The target was NADH dehydrogenase [ubiquinone] 1 alpha subcomplex assembly factor 3, from Coemansia.

Target sequence: MFQADAAMLSVVENLATGFRLSNDHTVYGPLLIVNNEAFSLKIPPPQPDASGRVLNPLTLLDPDALAILSIVTPKPELVVVGGGAGIAPLSHRAREYLTSIGLNVELANSKNASSTYNTLSEEGRNAALLAIPAGVSA

Starting nanobody, numbered sequentially rather than by an antibody scheme: QLQLVESGGGLVQAGGSMRLSCAASGFTGTYLLGWHRQAPGKQRELVAKIFSGATFYDDSVKGRFTISRDNTKNTVYLQMNSLKVEDTAVYYCAARDIASGYREPYWGQGTQVTVSS

Folding the sequences together gives this model.
Amino acid sequence: MFQADAAMLSVVENLATGFRLSNDHTVYGPLLIVNNEAFSLKIPPPQPDASGRVLNPLTLLDPDALAILSIVTPKPELVVVGGGAGIAPLSHRAREYLTSIGLNVELANSKNASSTYNTLSEEGRNAALLAIPAGVSA
Amino acid sequence: QLQLVESGGGLVQAGGSMRLSCAASGFTGTYLLGWHRQAPGKQRELVAKIFSGATFYDDSVKGRFTISRDNTKNTVYLQMNSLKVEDTAVYYCAARDIASGYREPYWGQGTQVTVSS
């Protein structure tokens, strides 16, 4: 298979609180990678529910944080979503937004999401990565 | 035509603070905004970037520098705290049209920041 010549951004290590990237930078907290650009996202602090469980940050994600996905050229084929320690659902508003702009979503834990993103990127596919640090409970 | 004008640079003692501003005019597209710097004898490097509420910082400035944008003034800022001598550089405002697929950024003329010990 012909390998792309351009340097690609990959996740080299999942940390409990963040991600180490192939450009020697570290992102703490939620990560977005789109068109080879990495960003740190701010998501409101999760609150415990009635049973004392803390909600996964993806359930609180405001679609405004994802606006870049509808604007960039070329548009990603899909977004791989990492829920931290496990699979977590996106907020209702974020799911509706991604559907409205026609992006396919692949859900996984963050280690698998990072690995999937790295593989797709190495294959020359245009995938975006949205991931919560691996130490966060789904 | 897009134009970027930096201001706010100058001389500051180590440990001090400084705020850079970049006034943008002629926006005709959707831009990823950022600050880069170039120290003497080094390549220009990304310091920080912002799009909407999403940001990115170089590890060397994380926790000390804050990028922000005032959409009402079409101005991007870089608040620099706890400055170190190694922060000495020419700082450039940059804008890249992320909707067009053209990857070359627009650059300002730069503003010198000098941090003395």

All structures and binding outcomes here were computed, not measured.

## Design 1: G101→Y

G101→Y, in the binder's CDR3, sharply decreased predicted affinity relative to the starting design. The glycine had only grazed target T73, and with tyrosine the binder could not be placed reliably. The loop may need glycine's flexibility or lack room for a ring.

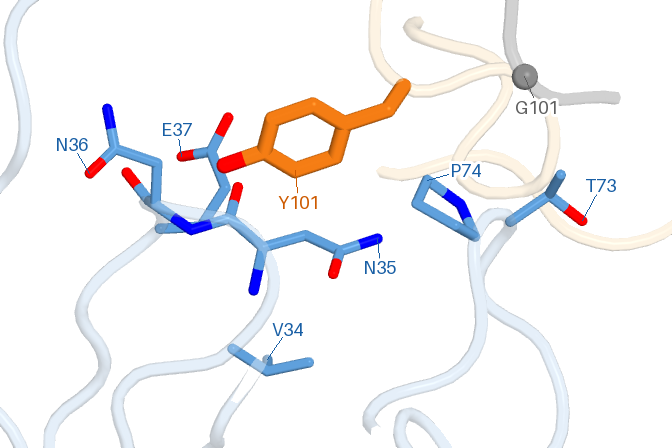
G101→Y laid onto the earlier design's pose near target N35, N36, E37 and T73, with the old side chain gray, the new one orange and target residues blue. The close-ups each come from a single predicted structure, whose polar contacts are dashed; the text goes by what most predictions agree on, which may be fewer bonds.

## Design 2: T30→L

With T30→L in CDR1, predicted affinity was lower than at the start. Threonine had rested against target I71, whereas the leucine variant had no dependable binding pose. Although leucine is more hydrophobic, its extra length may have fitted this spot poorly.

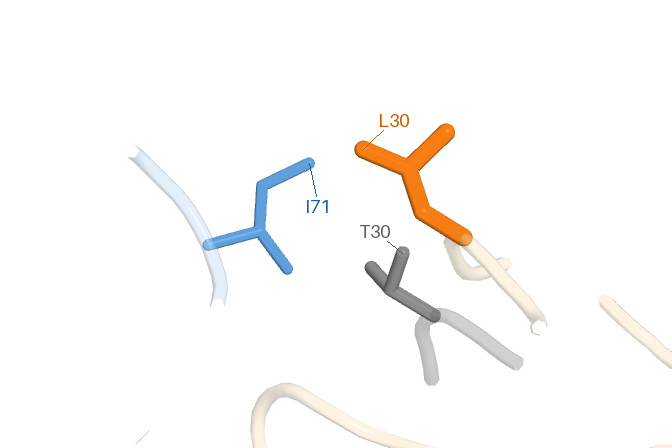
T30→L beside target I71.

## Design 3: I98→V

The CDR3 substitution I98→V gave much lower predicted affinity than the starting design. Isoleucine had lain against target I68, I71 and V72 while its main chain hydrogen-bonded to that of T73. Removing one methyl group left the pose uncertain, suggesting that this hydrophobic patch needs isoleucine's full reach.

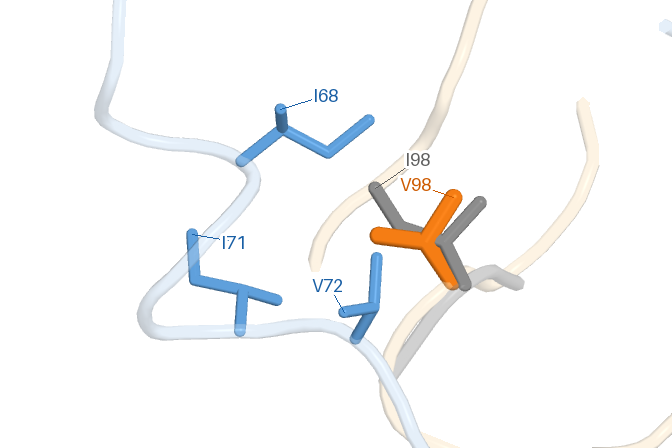
I98→V with target I68, I71 and V72.

## Design 4: G53→L

Predicted affinity increased greatly with G53→L in CDR2, making this the best design so far. Glycine had merely brushed target S40. Leucine lay against target D62, D64 and A65 and formed a backbone-to-backbone hydrogen bond with K42. Elsewhere, binder F51 reached target A67, and binder R96 and P105 met target F2.

The leucine probably covered unused surface and steadied the loop, since it permits fewer backbone conformations than glycine. It was carried forward.

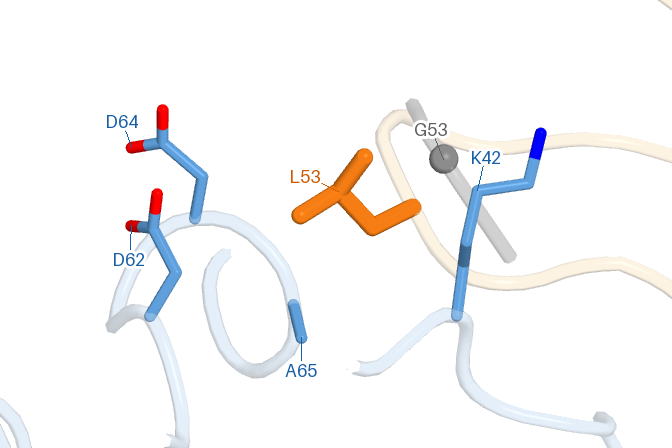
G53→L among target K42, D62, D64 and A65.

## Design 5: T55→R

Adding T55→R in CDR2 left predicted affinity essentially unchanged, and it was not kept. Both residues made the same main-chain hydrogen bond with target S40. Arginine brought a positive charge near target K42, and binder R96 and P105 lost touch with target F2, but neither change had an evident net cost.

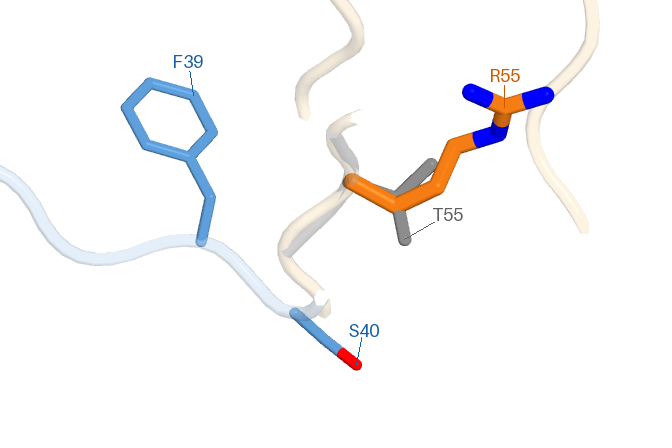
T55→R next to target F39 and S40.

## Design 6: A54→E

A54→E, also in CDR2, made predicted affinity far lower than that of the best design so far. Alanine's methyl group had sat against target F39, and with glutamate no convincing pose emerged. A longer, charged side chain was probably hard to accommodate in these largely hydrophobic surroundings.

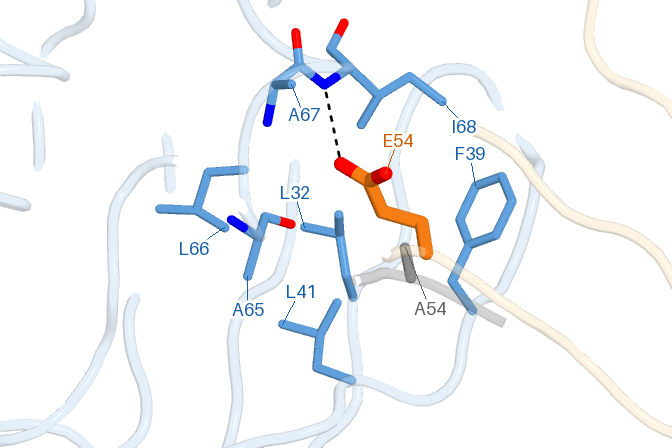
A54→E with target L32, F39, L41, A65 and I68.

## Design 7: A94→H

At the base of CDR3, A94→H decreased predicted affinity. Alanine had made only marginal contact with target F2. Histidine found no consistent partner on the target, and binder R96 and P105 lost their F2 contacts. Those same losses had been tolerated in design 5, so the contacts do not readily explain the decrease.

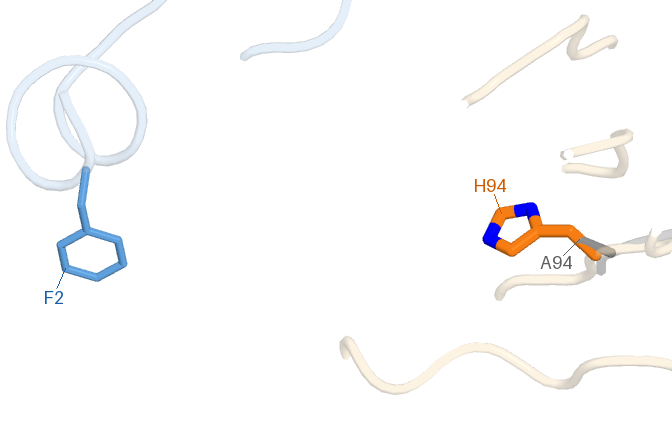
A94→H near target F2.

## Design 8: A99→G

Predicted affinity stayed about level with A99→G in CDR3, so alanine was retained. The backbone hydrogen bond to target T73 survived, as might be expected of an interaction that needs no side chain here. Binder R96 and P105 again parted from target F2 without apparent penalty.

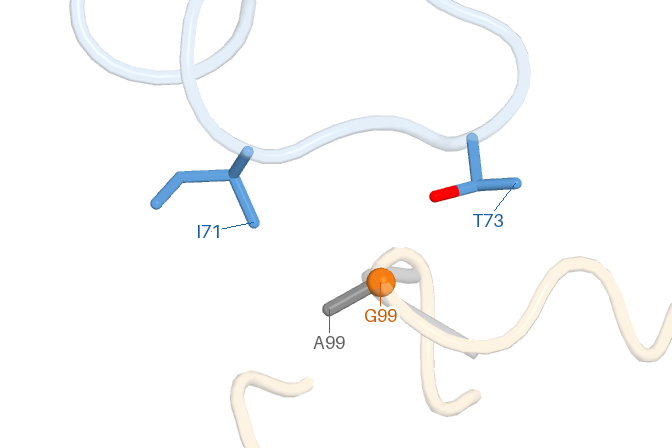
A99→G alongside target I71 and T73.

## Design 9: K49→W

K49→W in CDR2 caused a large decrease in predicted affinity. Lysine had formed a salt bridge with target E37 and leaned on F39, a pairing suited to its charged tip and aliphatic stem. The tryptophan variant could not be positioned with confidence. Lost charge, added bulk or both could have been responsible.

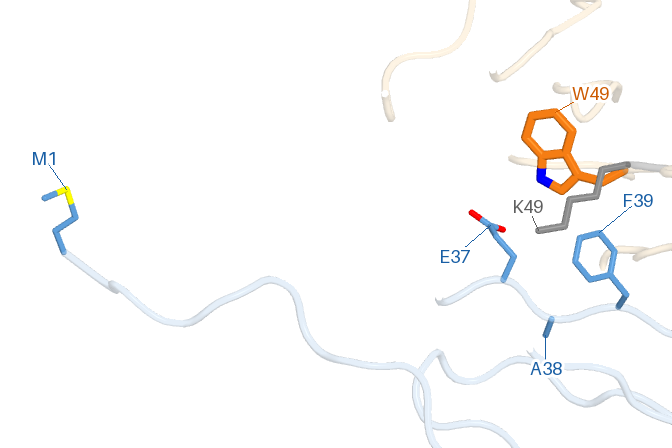
K49→W near target E37, A38 and F39.

## Design 10: T55→I

With T55→I in CDR2, predicted affinity was higher, and G53→L/T55→I became the best design so far. The main-chain hydrogen bond with target S40 persisted, while binder F56 lost contact with target V27 and A38, and binder P105 with target F2.

These contacts do not account for the gain. Isoleucine may have combined threonine's preference for an extended backbone with a more hydrophobic surface, a combination that arginine lacked.

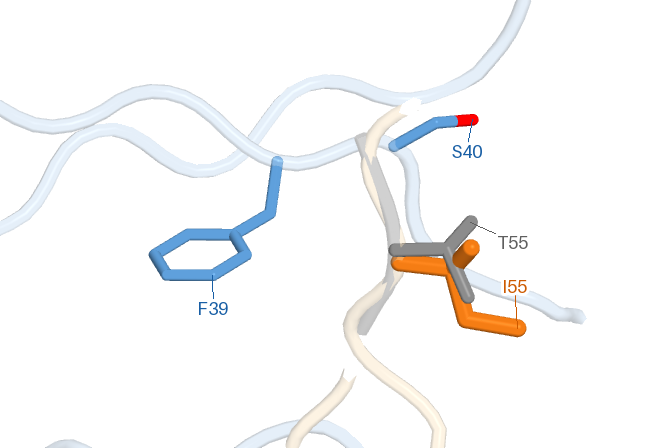
T55→I beside target F39 and S40.

## Design 11: G29→D

Made on this doubly substituted binder, G29→D in CDR1 had little effect on predicted affinity and was not adopted. Neither residue engaged the target consistently, so the new charge presumably lay too far away to matter.

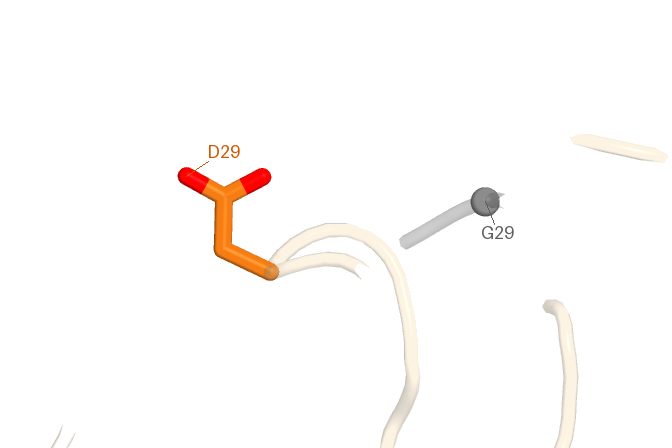
G29→D with the old binder laid onto the new pose and no target residue close enough to draw.

## Design 12: A54→M

Predicted affinity decreased steeply with A54→M in CDR2. Where alanine had touched only target F39, methionine also reached target L32, L41 and I68. Its neighbours lost ground, however: binder F51 left target A67, binder S52 lost a hydrogen bond to the backbone of target D64, and binder L53 no longer rested on that aspartate.

The larger side chain probably wedged the loop away from the target helix. Together with the glutamate result, this points to a size limit at position 54, regardless of charge.

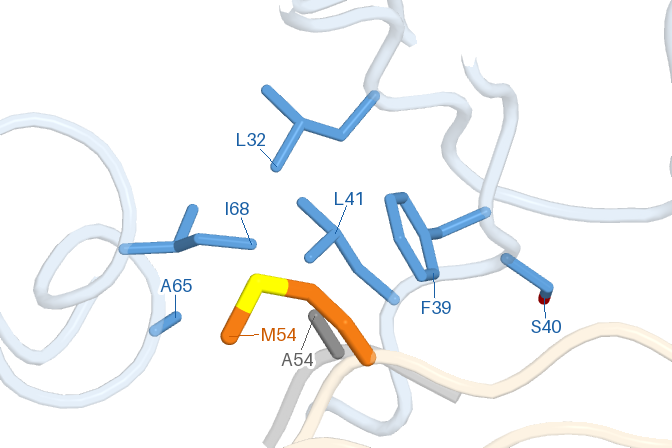
A54→M among target L32, F39, L41 and I68.

## Design 13: K49→H

The CDR2 substitution K49→H lowered predicted affinity. Histidine preserved the contact with target F39 but not the salt bridge to E37, being shorter than lysine and mostly uncharged at neutral pH. Since tryptophan also removed the charge and fared poorly, the ion pair appears to be an important part of lysine's contribution.

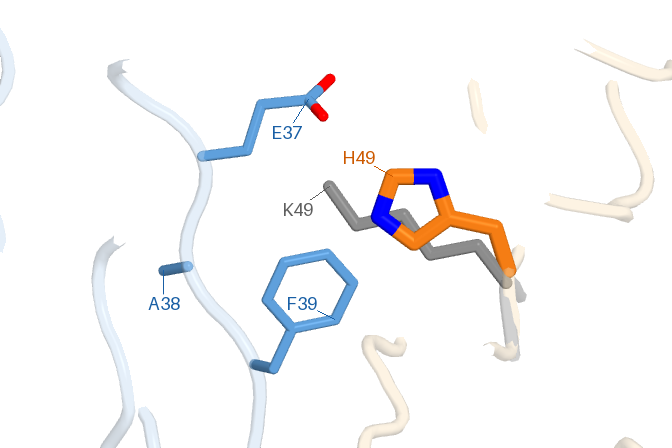
K49→H with target E37, A38 and F39.

## Design 14: S100→T

S100→T in CDR3 made no appreciable difference to predicted affinity, and serine stayed. Either residue only skimmed target T73, leaving the added methyl group little to do. Binder framework residue D59 regained a hydrogen bond to the backbone of target T26, without noticeable benefit.

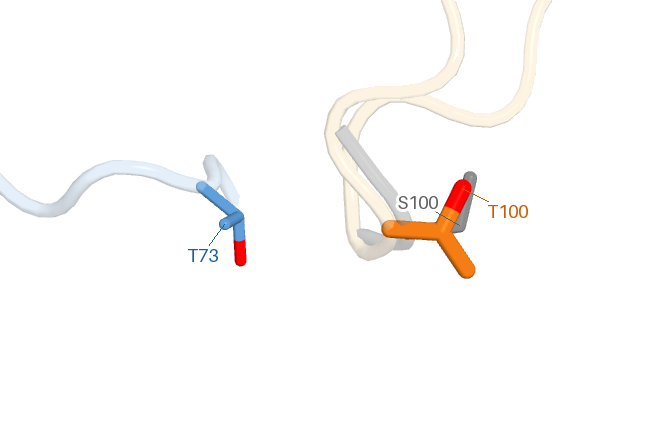
S100→T next to target T73.

## Design 15: L53→D

With L53→D in CDR2, predicted affinity was much lower than for the best design so far. Aspartate kept the backbone hydrogen bond with target K42 and still touched K42 and A65, but lost leucine's contacts with target D62 and D64. Binder F56 recovered its contact with target V27.

The backbone bond alone was evidently not enough. Aspartate was probably repelled by the two target aspartates and, like the original glycine, could not supply leucine's nonpolar bulk.

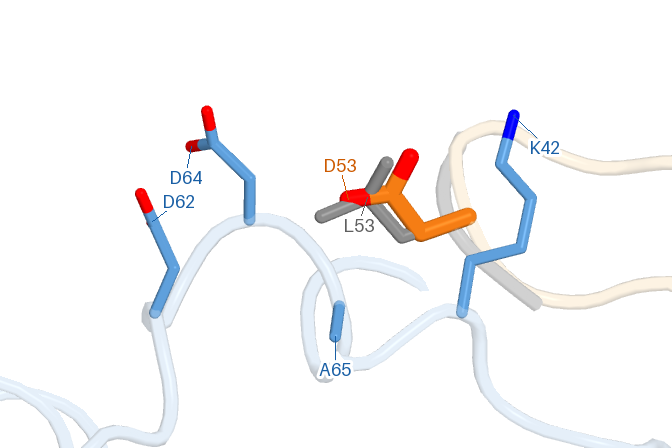
L53→D amid target K42, D62, D64 and A65.

## The final design

The best design overall was design 10, carrying G53→L/T55→I. Its predicted affinity was far higher than the starting nanobody's, and its interface was modelled with confidence.

Final sequence: QLQLVESGGGLVQAGGSMRLSCAASGFTGTYLLGWHRQAPGKQRELVAKIFSLAIFYDDSVKGRFTISRDNTKNTVYLQMNSLKVEDTAVYYCAARDIASGYREPYWGQGTQVTVSS

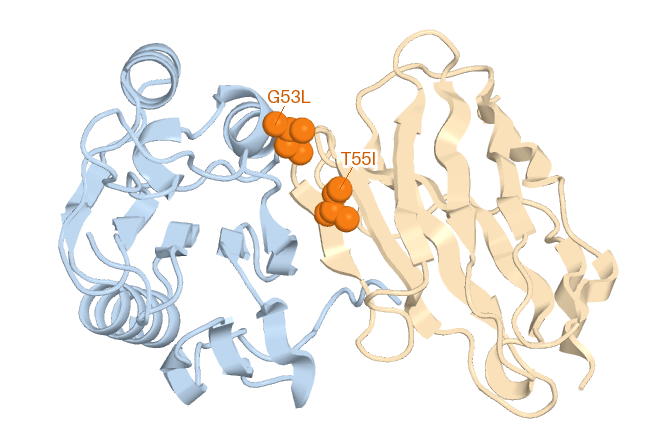
The whole final complex, with the target pale blue, the binder pale orange and the side chains from G53→L/T55→I as orange spheres.

## What this target wants

The predictions favored a binder whose CDR2 follows the target from E37 to K42, pairing backbones through positions 53 and 55. Hydrophobic side chains did best at both: leucine at 53, reaching target D62, D64 and A65, and isoleucine at 55, for less clear reasons. Between them, position 54 did best as a small alanine against target F39, while position 49 called for lysine's positive charge opposite target E37.

The target's hydrophobic patch at I68, I71 and V72 was best served by a full isoleucine at binder position 98, with threonine at 30 alongside. Binder L32, F51, S52, F56, K62 and R96 also made contacts in the final model, but were never varied.

The predictions disfavored larger residues at 30, 54, 94 and 101, a shorter one at 98, an acid at 53 and loss of the charge at 49. The substitutions tried at 29, 99 and 100 were tolerated but gained nothing. Added bulk was favored where it seemed to fill free space beside the existing interface, and disfavored where, as at 54, it appeared to push neighbouring residues off the target helix.